Client: The target is a transposon-transfer assisting family protein from Flavonifractor plautii.

Target sequence: MFTVEEQTIINLYRQASSSMTRSELLAELTGALSVIDDLQLRGAVHHIITKLQAMDDQSFFSLRLEDALAPGLEA

Starting nanobody, numbered sequentially along the chain: QVQLQESGGGLVQPGGSLTLSCAASGYTSSIIYMGWFRQAPGKENEGVAAIKTGSGATTYADSVKGRFTISRDNAKDTVYLRMNSLKPEDTAIYYCASIVYYERVRIYSMYWGQGTQVTVSS

Computed backbone of the complex, before any changes:
């Protein structure tokens, strides 16, 4: 289950790339994790990665991000 | 490292109005959105309204459209939530949030205020 913060972050990536797949989002976050120095931010990013790894592509495609801060906002 | 300070919460009767404010400080130049979440007793946190700092574009949860207005003071890193026609269902702790985009590493981060209570009761 994604928190409202995590839903918001995922939604922002989806808005920035209109067809972002689970694999593309994983690649983006994994790349960012390697260069983040802030321990709290690293932990938050790692947590999202772990959840994405534990789900399949169909579940990701079907995600409803209804509690996100910016469900209709463009990045 | 963004700090957010909310104010303006309180007790109001149904049909009443309140305006919340949220002042941002710290690393504010990379804030791309500011907005409000709320959490009612026994419920999950939900997005209420947001404003994009560059364009001023706004979005609202369906439950508040037409009643709430988010705005930003262009000269200050401050956003406001004007709440009209308040209902008991709007009772919640309201949290200001900001979204920072770190372009070098291509990551979004959220920063939260401490929350301000809004109670709508007769």
């Amino acid at each position: 289950m994604f928190t409202v913060e995590e839903q918001t972050i995922i939604n922002l990536y989806r808005q920035a790339s209109s067809s972002m797949t689970r694999s593309e989002l994983l690649a983006e976050l994994t790349g960012a994790l390697s260069v983040i120095d802030d321990l709290q931010l690293r932990g938050a990013v790692h947590h999202i990665i772990t959840k994405l790894q534990a789900m399949d592509d169909q579940s990701f495609f079907s995600l409803r991000l209804e509690d996100a801060l910016a469900p209709g906002l463009e990045a | 490292q963004v700090q957010l300070q909310e104010s303006g919460g309180g007790l109001v009767q149904p049909g009443g109005s309140l305006t919340l404010s949220c002042a941002a400080s710290g690393y504010t130049s990379s804030i791309i959105y500011m907005g409000w979440f709320r959490q009612a007793p026994g419920k999950e946190n939900e997005g209420v309204a947001a404003i994009k700092t560059g364009s001023g574009a706004t979005t609202y949860a369906d439950s508040v459209k037409g009643r709430f207005t988010i705005s930003r003071d262009n000269a200050k890193d401050t956003v406001y939530l004007r709440m009209n026609s308040l209902k008991p269902e709007d009772t919640a702790i309201y949290y200001c949030a900001s979204i920072v985009y770190y372009e070098r590493v291509r990551i979004y981060s959220m920063y939260w205020g401490q929350g301000t209570q809004v109670t709508v009761s007769s």

Consultant: Every structure and change in binding here is computed rather than measured.

Client: Is predicted binding diminished in the I107L variant?

Consultant: No, it is enhanced, and this becomes the working design. In the binder's CDR3, both isoleucine and leucine pack against a hydrophobic patch formed by target A32, I36, L41 and V45. Leucine branches farther from the backbone and may fit better, though the contacts don't explain the gain. Binder Y102 even loses its contact with target L41.

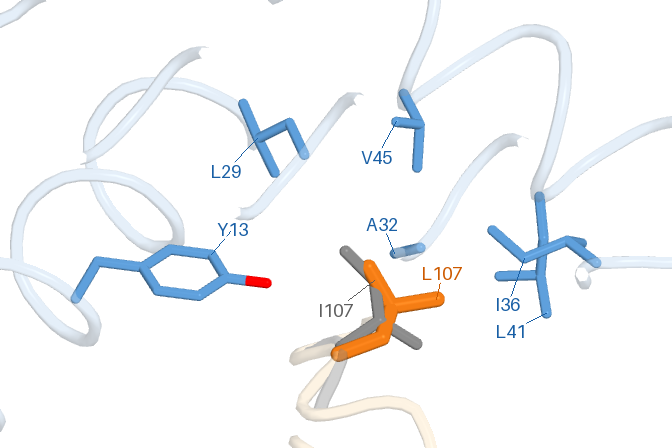
I107L, with the old side chain gray, the new one orange, and target residues, including A32, I36, L41 and V45, blue. Dashes in these pictures mark polar contacts in a single prediction; the description keeps to bonds found in a majority of the models.

Client: What does V105N/Y108N do to binding?

Consultant: It is predicted to weaken binding greatly. In the working design's CDR3, V105 rests on target V35, and Y108 on target L12 and Y13. With both asparagines, no reliable pose emerges. Polar amides are probably poor partners for these largely nonpolar surfaces, but I can't separate the two mutations.

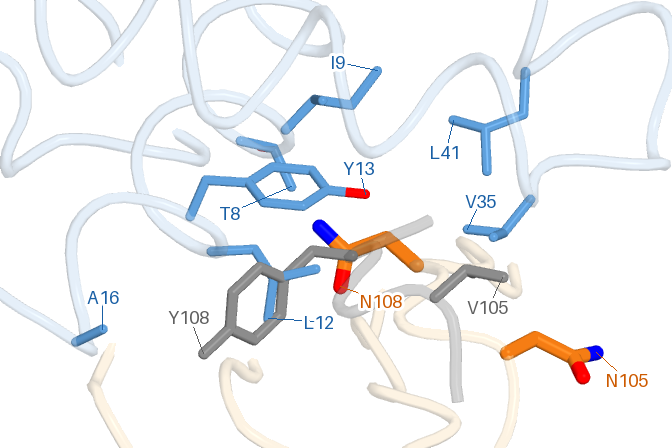
V105N/Y108N, with target L12, Y13 and V35.

Client: Is the T59I/V105A variant worse at binding than the working design?

Consultant: No, it's predicted to be better, and both mutations carry forward. In CDR2, T59 touches target L73, while I59 reaches A70 as well. In CDR3, the smaller A105 contacts target A32 in place of V35. Extra hydrophobic surface at 59 or a closer fit at 105 could each be responsible.

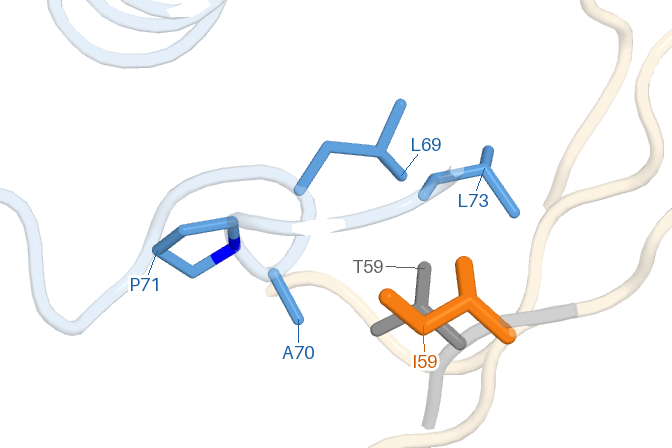
T59I, with target L69, A70, P71 and L73.

Client: I only have budget for variants that improve binding. Does A57G qualify?

Consultant: It doesn't; predicted binding is flat. A57 in CDR2 only grazes target E74, and glycine makes no lasting contact, so there seems little to lose. Binder Y108 gains a backbone hydrogen bond to target Y13, without evident benefit. The working design keeps A57.

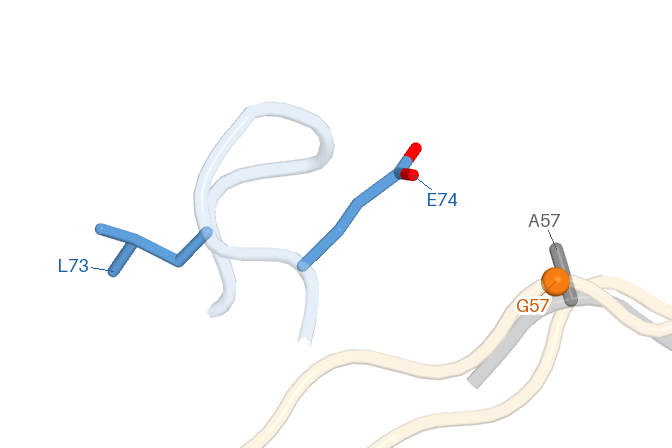
A57G, with target L73 and E74.

Client: Would R104K help or hurt the interaction with the target?

Consultant: Neither, really, in the prediction, so R104 stays. This CDR3 arginine hydrogen-bonds to the backbone of target V35. Lysine keeps the positive charge but only brushes V35, which suggests that the hydrogen bond contributes little.

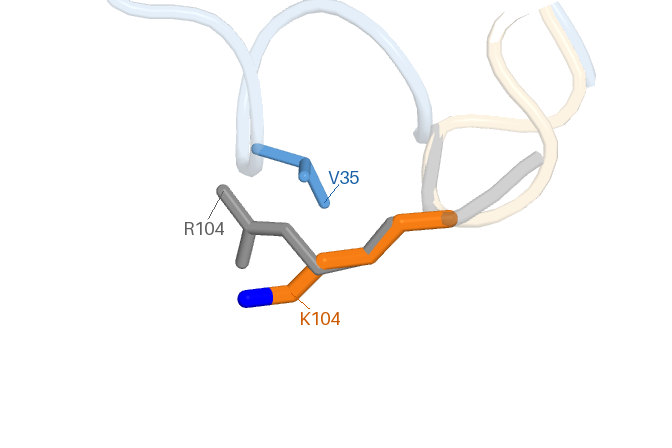
R104K, with target V35.

Client: Does I99V/Y108L hurt binding?

Consultant: Yes, it hurts predicted binding badly. In CDR3, V99 still contacts target L12, as I99 does. L108 retains the tyrosine's partners, target L12 and Y13, and adds a backbone hydrogen bond to Y13. However, framework G47 loses its backbone hydrogen bond with target D67. Both new side chains are smaller, so looser packing around L12 is plausible, though neither can be blamed alone.

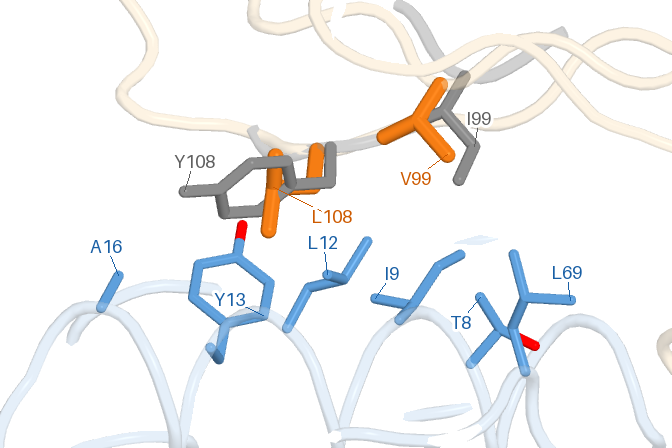
I99V/Y108L, with target residues including L12, Y13 and L69.

Client: Is binding diminished in the M110E variant?

Consultant: Yes, the computed drop is large. M110 in CDR3 lies against target E5 and T8, whereas the glutamate variant has no dependable pose. The likely trouble is replacing a flexible, nonpolar side chain with a negative charge beside the target's own acidic E5.

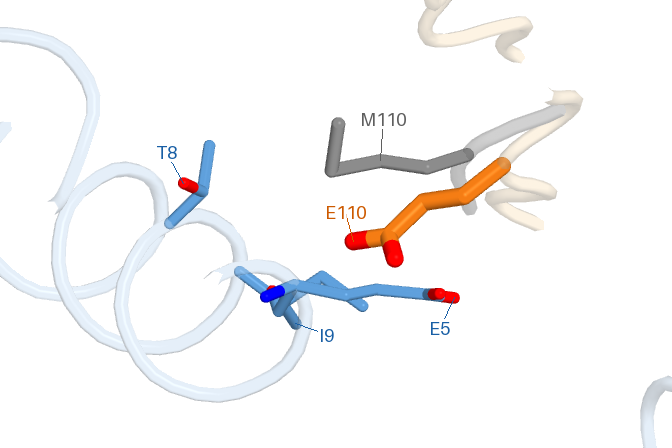
M110E laid onto the earlier design's pose, with target E5, T8 and I9.

Client: What does S55Y do to binding?

Consultant: Nothing notable; modelled binding holds steady. S55 in CDR2 skims target E74, and tyrosine finds no consistent partner despite its size. Binder I59 picks up a contact with target P71, but that brings no clear advantage, and S55 remains.

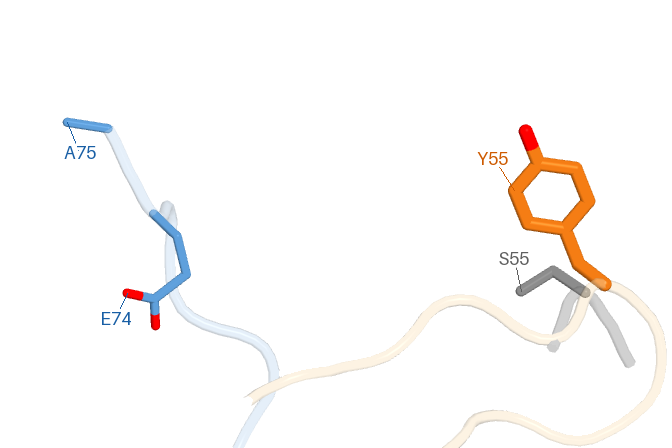
S55Y, with target E74 and A75.

Client: Does the Y108L/Y111V variant bind worse than the working design?

Consultant: Yes, far worse by prediction, with no trustworthy pose. Binder Y108 normally covers target L12 and Y13, while Y111, also in CDR3, has no steady contact with the target. Y108L is shared with an earlier large loss, which makes it the suspect, but Y111 could matter by supporting the loop.

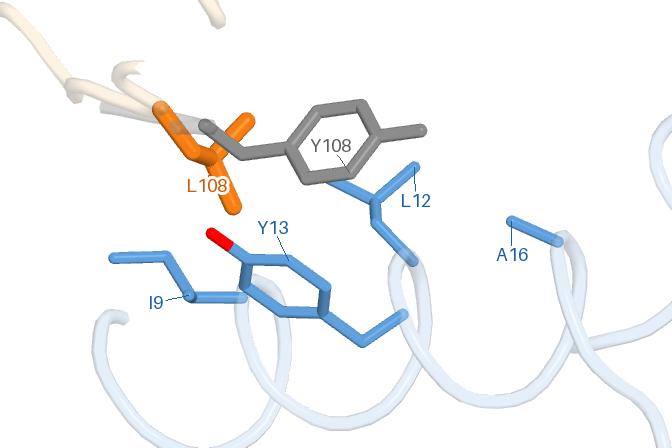
Y108L laid onto the earlier design's pose, with target I9, L12, Y13 and A16.

Client: Does A50M earn a place in my budget for improved binders?

Consultant: It does; predicted binding goes up, and M50 joins the working design. This CDR2 position contacts target L69 before and after. Methionine is longer and flexible, so it probably fills space against the leucine that alanine leaves empty.

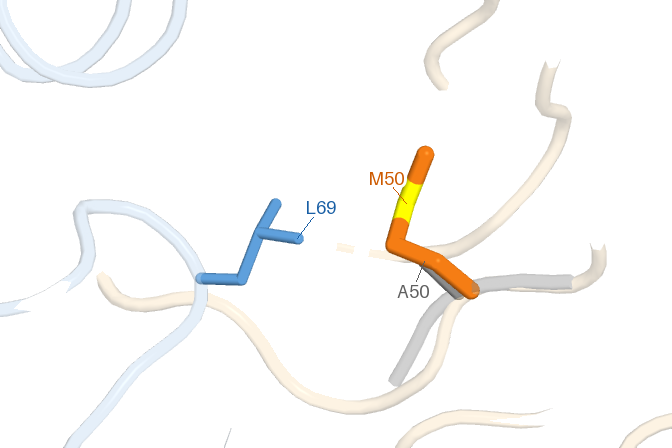
A50M, with target L69.

Client: Would R104V help or hurt?

Consultant: Neither; computed binding is about the same. Binder R104 now packs against target V35, and valine makes only a glancing contact there. Together with the lysine result, this suggests that neither the charge nor the length is essential. The working design retains arginine.

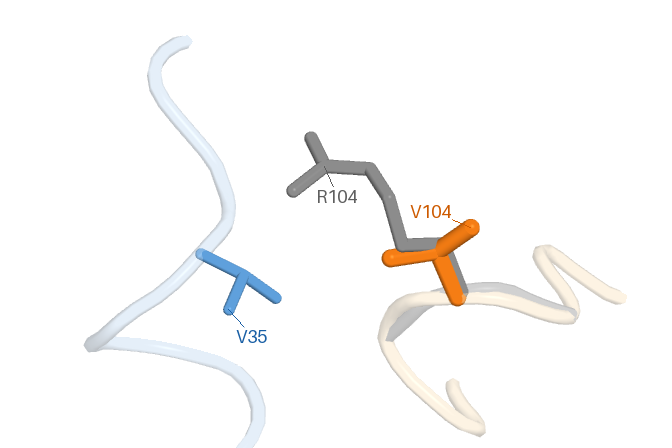
R104V, with target V35.

Client: Does I59F/I99R hurt the interaction?

Consultant: Yes, the predicted loss is severe, and the variant has no convincing pose. In the working design, I59 sits against target L73 and I99 against target L12. Arginine may force a charge into a hydrophobic contact, or phenylalanine may be too bulky at 59. This round can't distinguish those explanations.

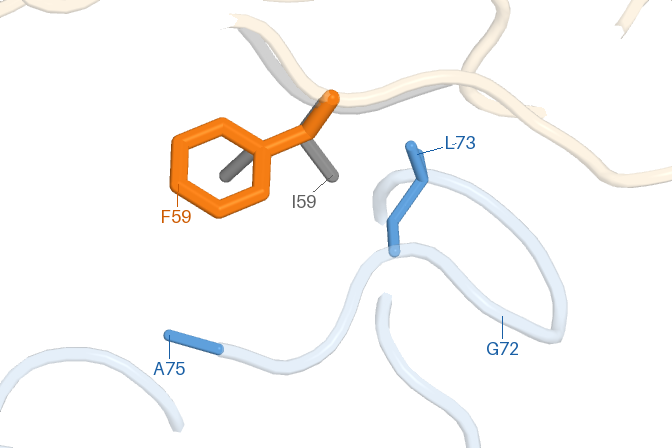
I59F laid onto the earlier design's pose, with target G72, L73 and A75.

Client: Is binding diminished with T53V/A57G?

Consultant: No, it is predicted to be enhanced, and both CDR2 mutations are kept. Neither threonine nor valine at 53 has a stable target contact. Position 57 goes from none to lightly touching target E74 and A75. These contacts hardly explain the gain, though a change in the loop's shape might. A57G alone was neutral, but that was before A50M, so I can't give T53V sole credit.

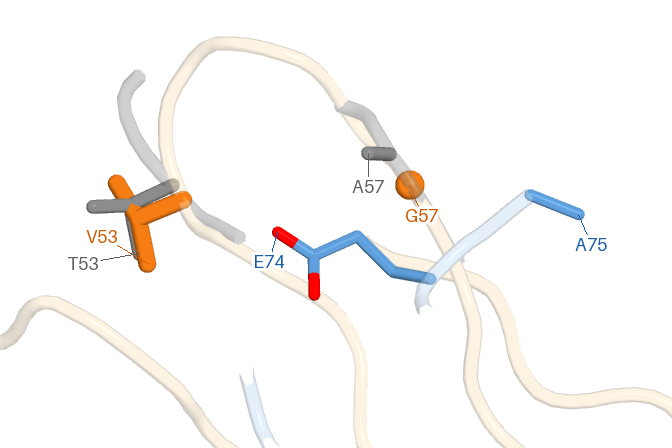
T53V/A57G, with target E74 and A75.

Client: What does Y108D do to binding?

Consultant: It sharply weakens predicted binding, and the nanobody adopts a different pose. Binder Y108 lies on target L12 and Y13. D108 instead contacts target T3 and V4 and hydrogen-bonds to the backbone of V4 and E5, close to E5's like charge. This single mutation shows the position's importance in the model, probably because a small, charged group cannot replace the ring's broad packing surface.

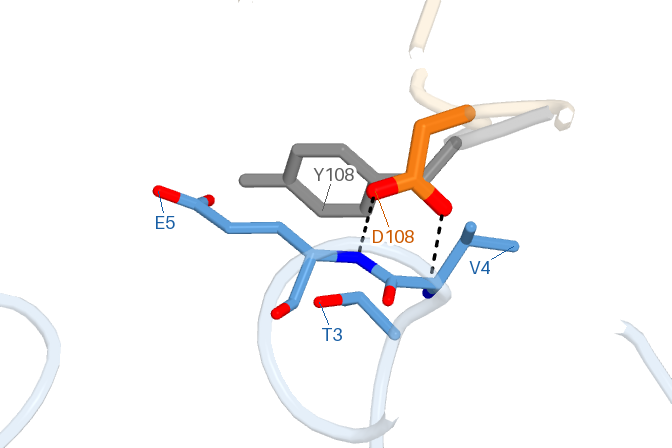
Y108D, with the old binder laid onto the new pose and target T3, V4 and E5.

Client: Is T58K/L107M worse at binding than the working design?

Consultant: Yes, it's predicted to be worse. T58 in CDR2 shares a backbone hydrogen bond with target A75, and K58 loses that contact. M107 meets the same target residues as leucine: A32, I36, L41 and V45. The missing hydrogen bond is the visible difference, but methionine may also fit the patch less well.

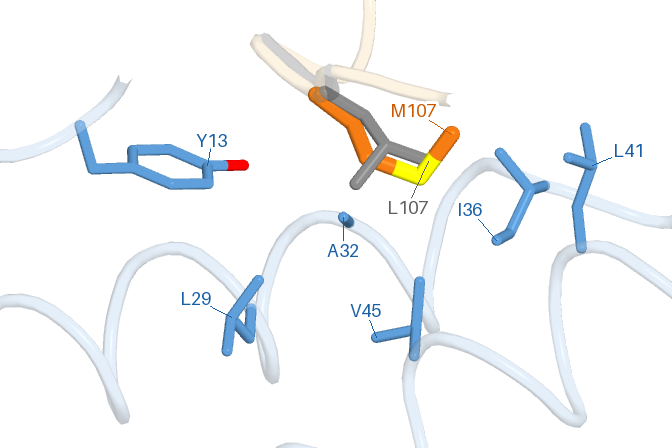
L107M, with target residues including A32, I36, L41 and V45.

Client: Does L107I/Y108E qualify for my budget?

Consultant: It doesn't; modelled binding falls steeply and the pose changes. Binder residue 107 leaves its hydrophobic patch and has no steady contact. E108 abandons target L12 and Y13 for V4, hydrogen-bonding to the backbone of V4 and E5 with its charge near that of E5. Isoleucine occupies the patch in the starting design, and this shift resembles that of Y108D, so I suspect the glutamate.

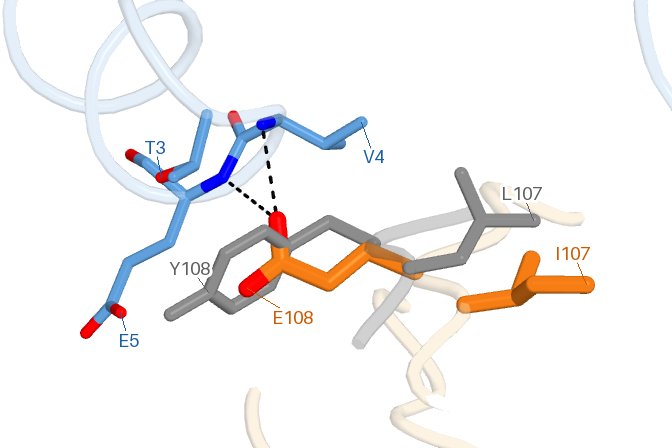
L107I/Y108E, with the old binder laid onto the new pose and target T3, V4 and E5.

Client: Would R104Y/L107N help or hurt the interaction?

Consultant: Hurt, and heavily, according to the prediction. In an altered pose, binder Y104 lacks the arginine's contact with target V35. N107 only grazes target V35, I36 and D37, giving up leucine's packing against A32, I36, L41 and V45. Since 104 tolerates lysine and valine, a polar amide at 107 is the likelier cause, although tyrosine at 104 is untested alone.

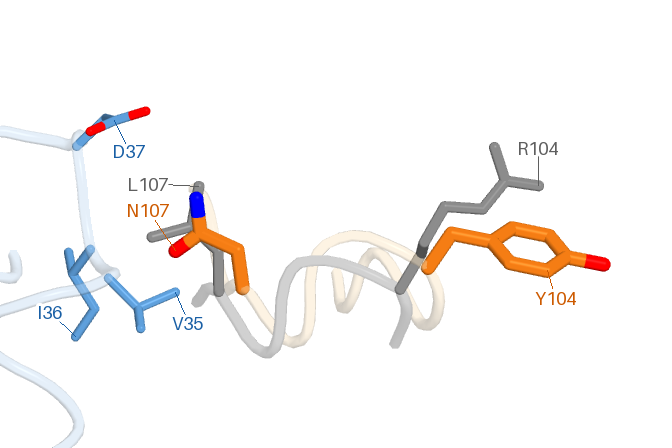
R104Y/L107N, with the old binder laid onto the new pose and target V35, I36 and D37.

Client: Which design is best overall?

Consultant: The one carrying A50M/T53V/A57G/T59I/V105A/I107L. It is predicted to bind far better than the starting nanobody, and its interface is modelled with confidence.

Its sequence is: QVQLQESGGGLVQPGGSLTLSCAASGYTSSIIYMGWFRQAPGKENEGVAMIKVGSGGTIYADSVKGRFTISRDNAKDTVYLRMNSLKPEDTAIYYCASIVYYERARLYSMYWGQGTQVTVSS

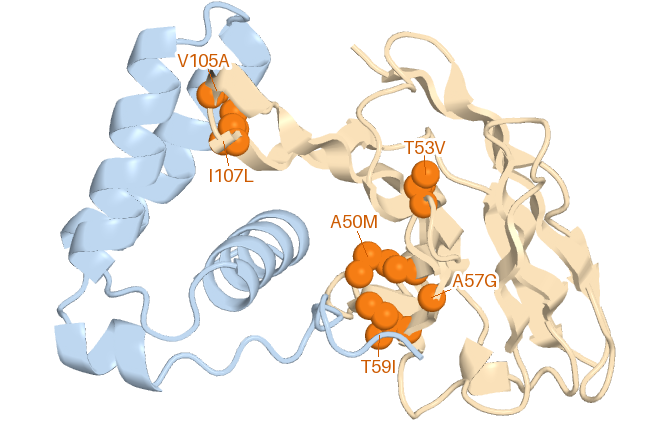
The whole final complex, with the target pale blue, the binder pale orange, and side chains that differ from the start as orange spheres.

Client: So what does this target want from a binder?

Consultant: The predictions favor nonpolar CDR3 side chains against the target's helices. Leucine is preferred at binder 107, facing target A32, I36, L41 and V45. Tyrosine belongs at 108, over target L12 and Y13, since every variant replacing it fares far worse, even with leucine. Binder I99 also covers target L12, and M110 lies along target E5 and T8. Alanine at 105 and isoleucine at 59 are favored as a pair.

Toward the target's C-terminal loop, the predictions favor methionine over alanine at binder 50, against target L69, and the pairing of V53 with G57. The final model also has backbone hydrogen bonds from binder G47 and T58 to target D67 and A75, and salt bridges from binder K52 and R106 to target E74 and E28. Framework F37, N45 and W112 gather around target V4. The individual contributions of those contacts are untested.

Binder positions 55 and 104 look tolerant but offer no predicted gain. The changes to avoid are acidic residues at 108 or 110 and, on the less certain evidence of paired mutations, polar or charged residues at 99 or 107.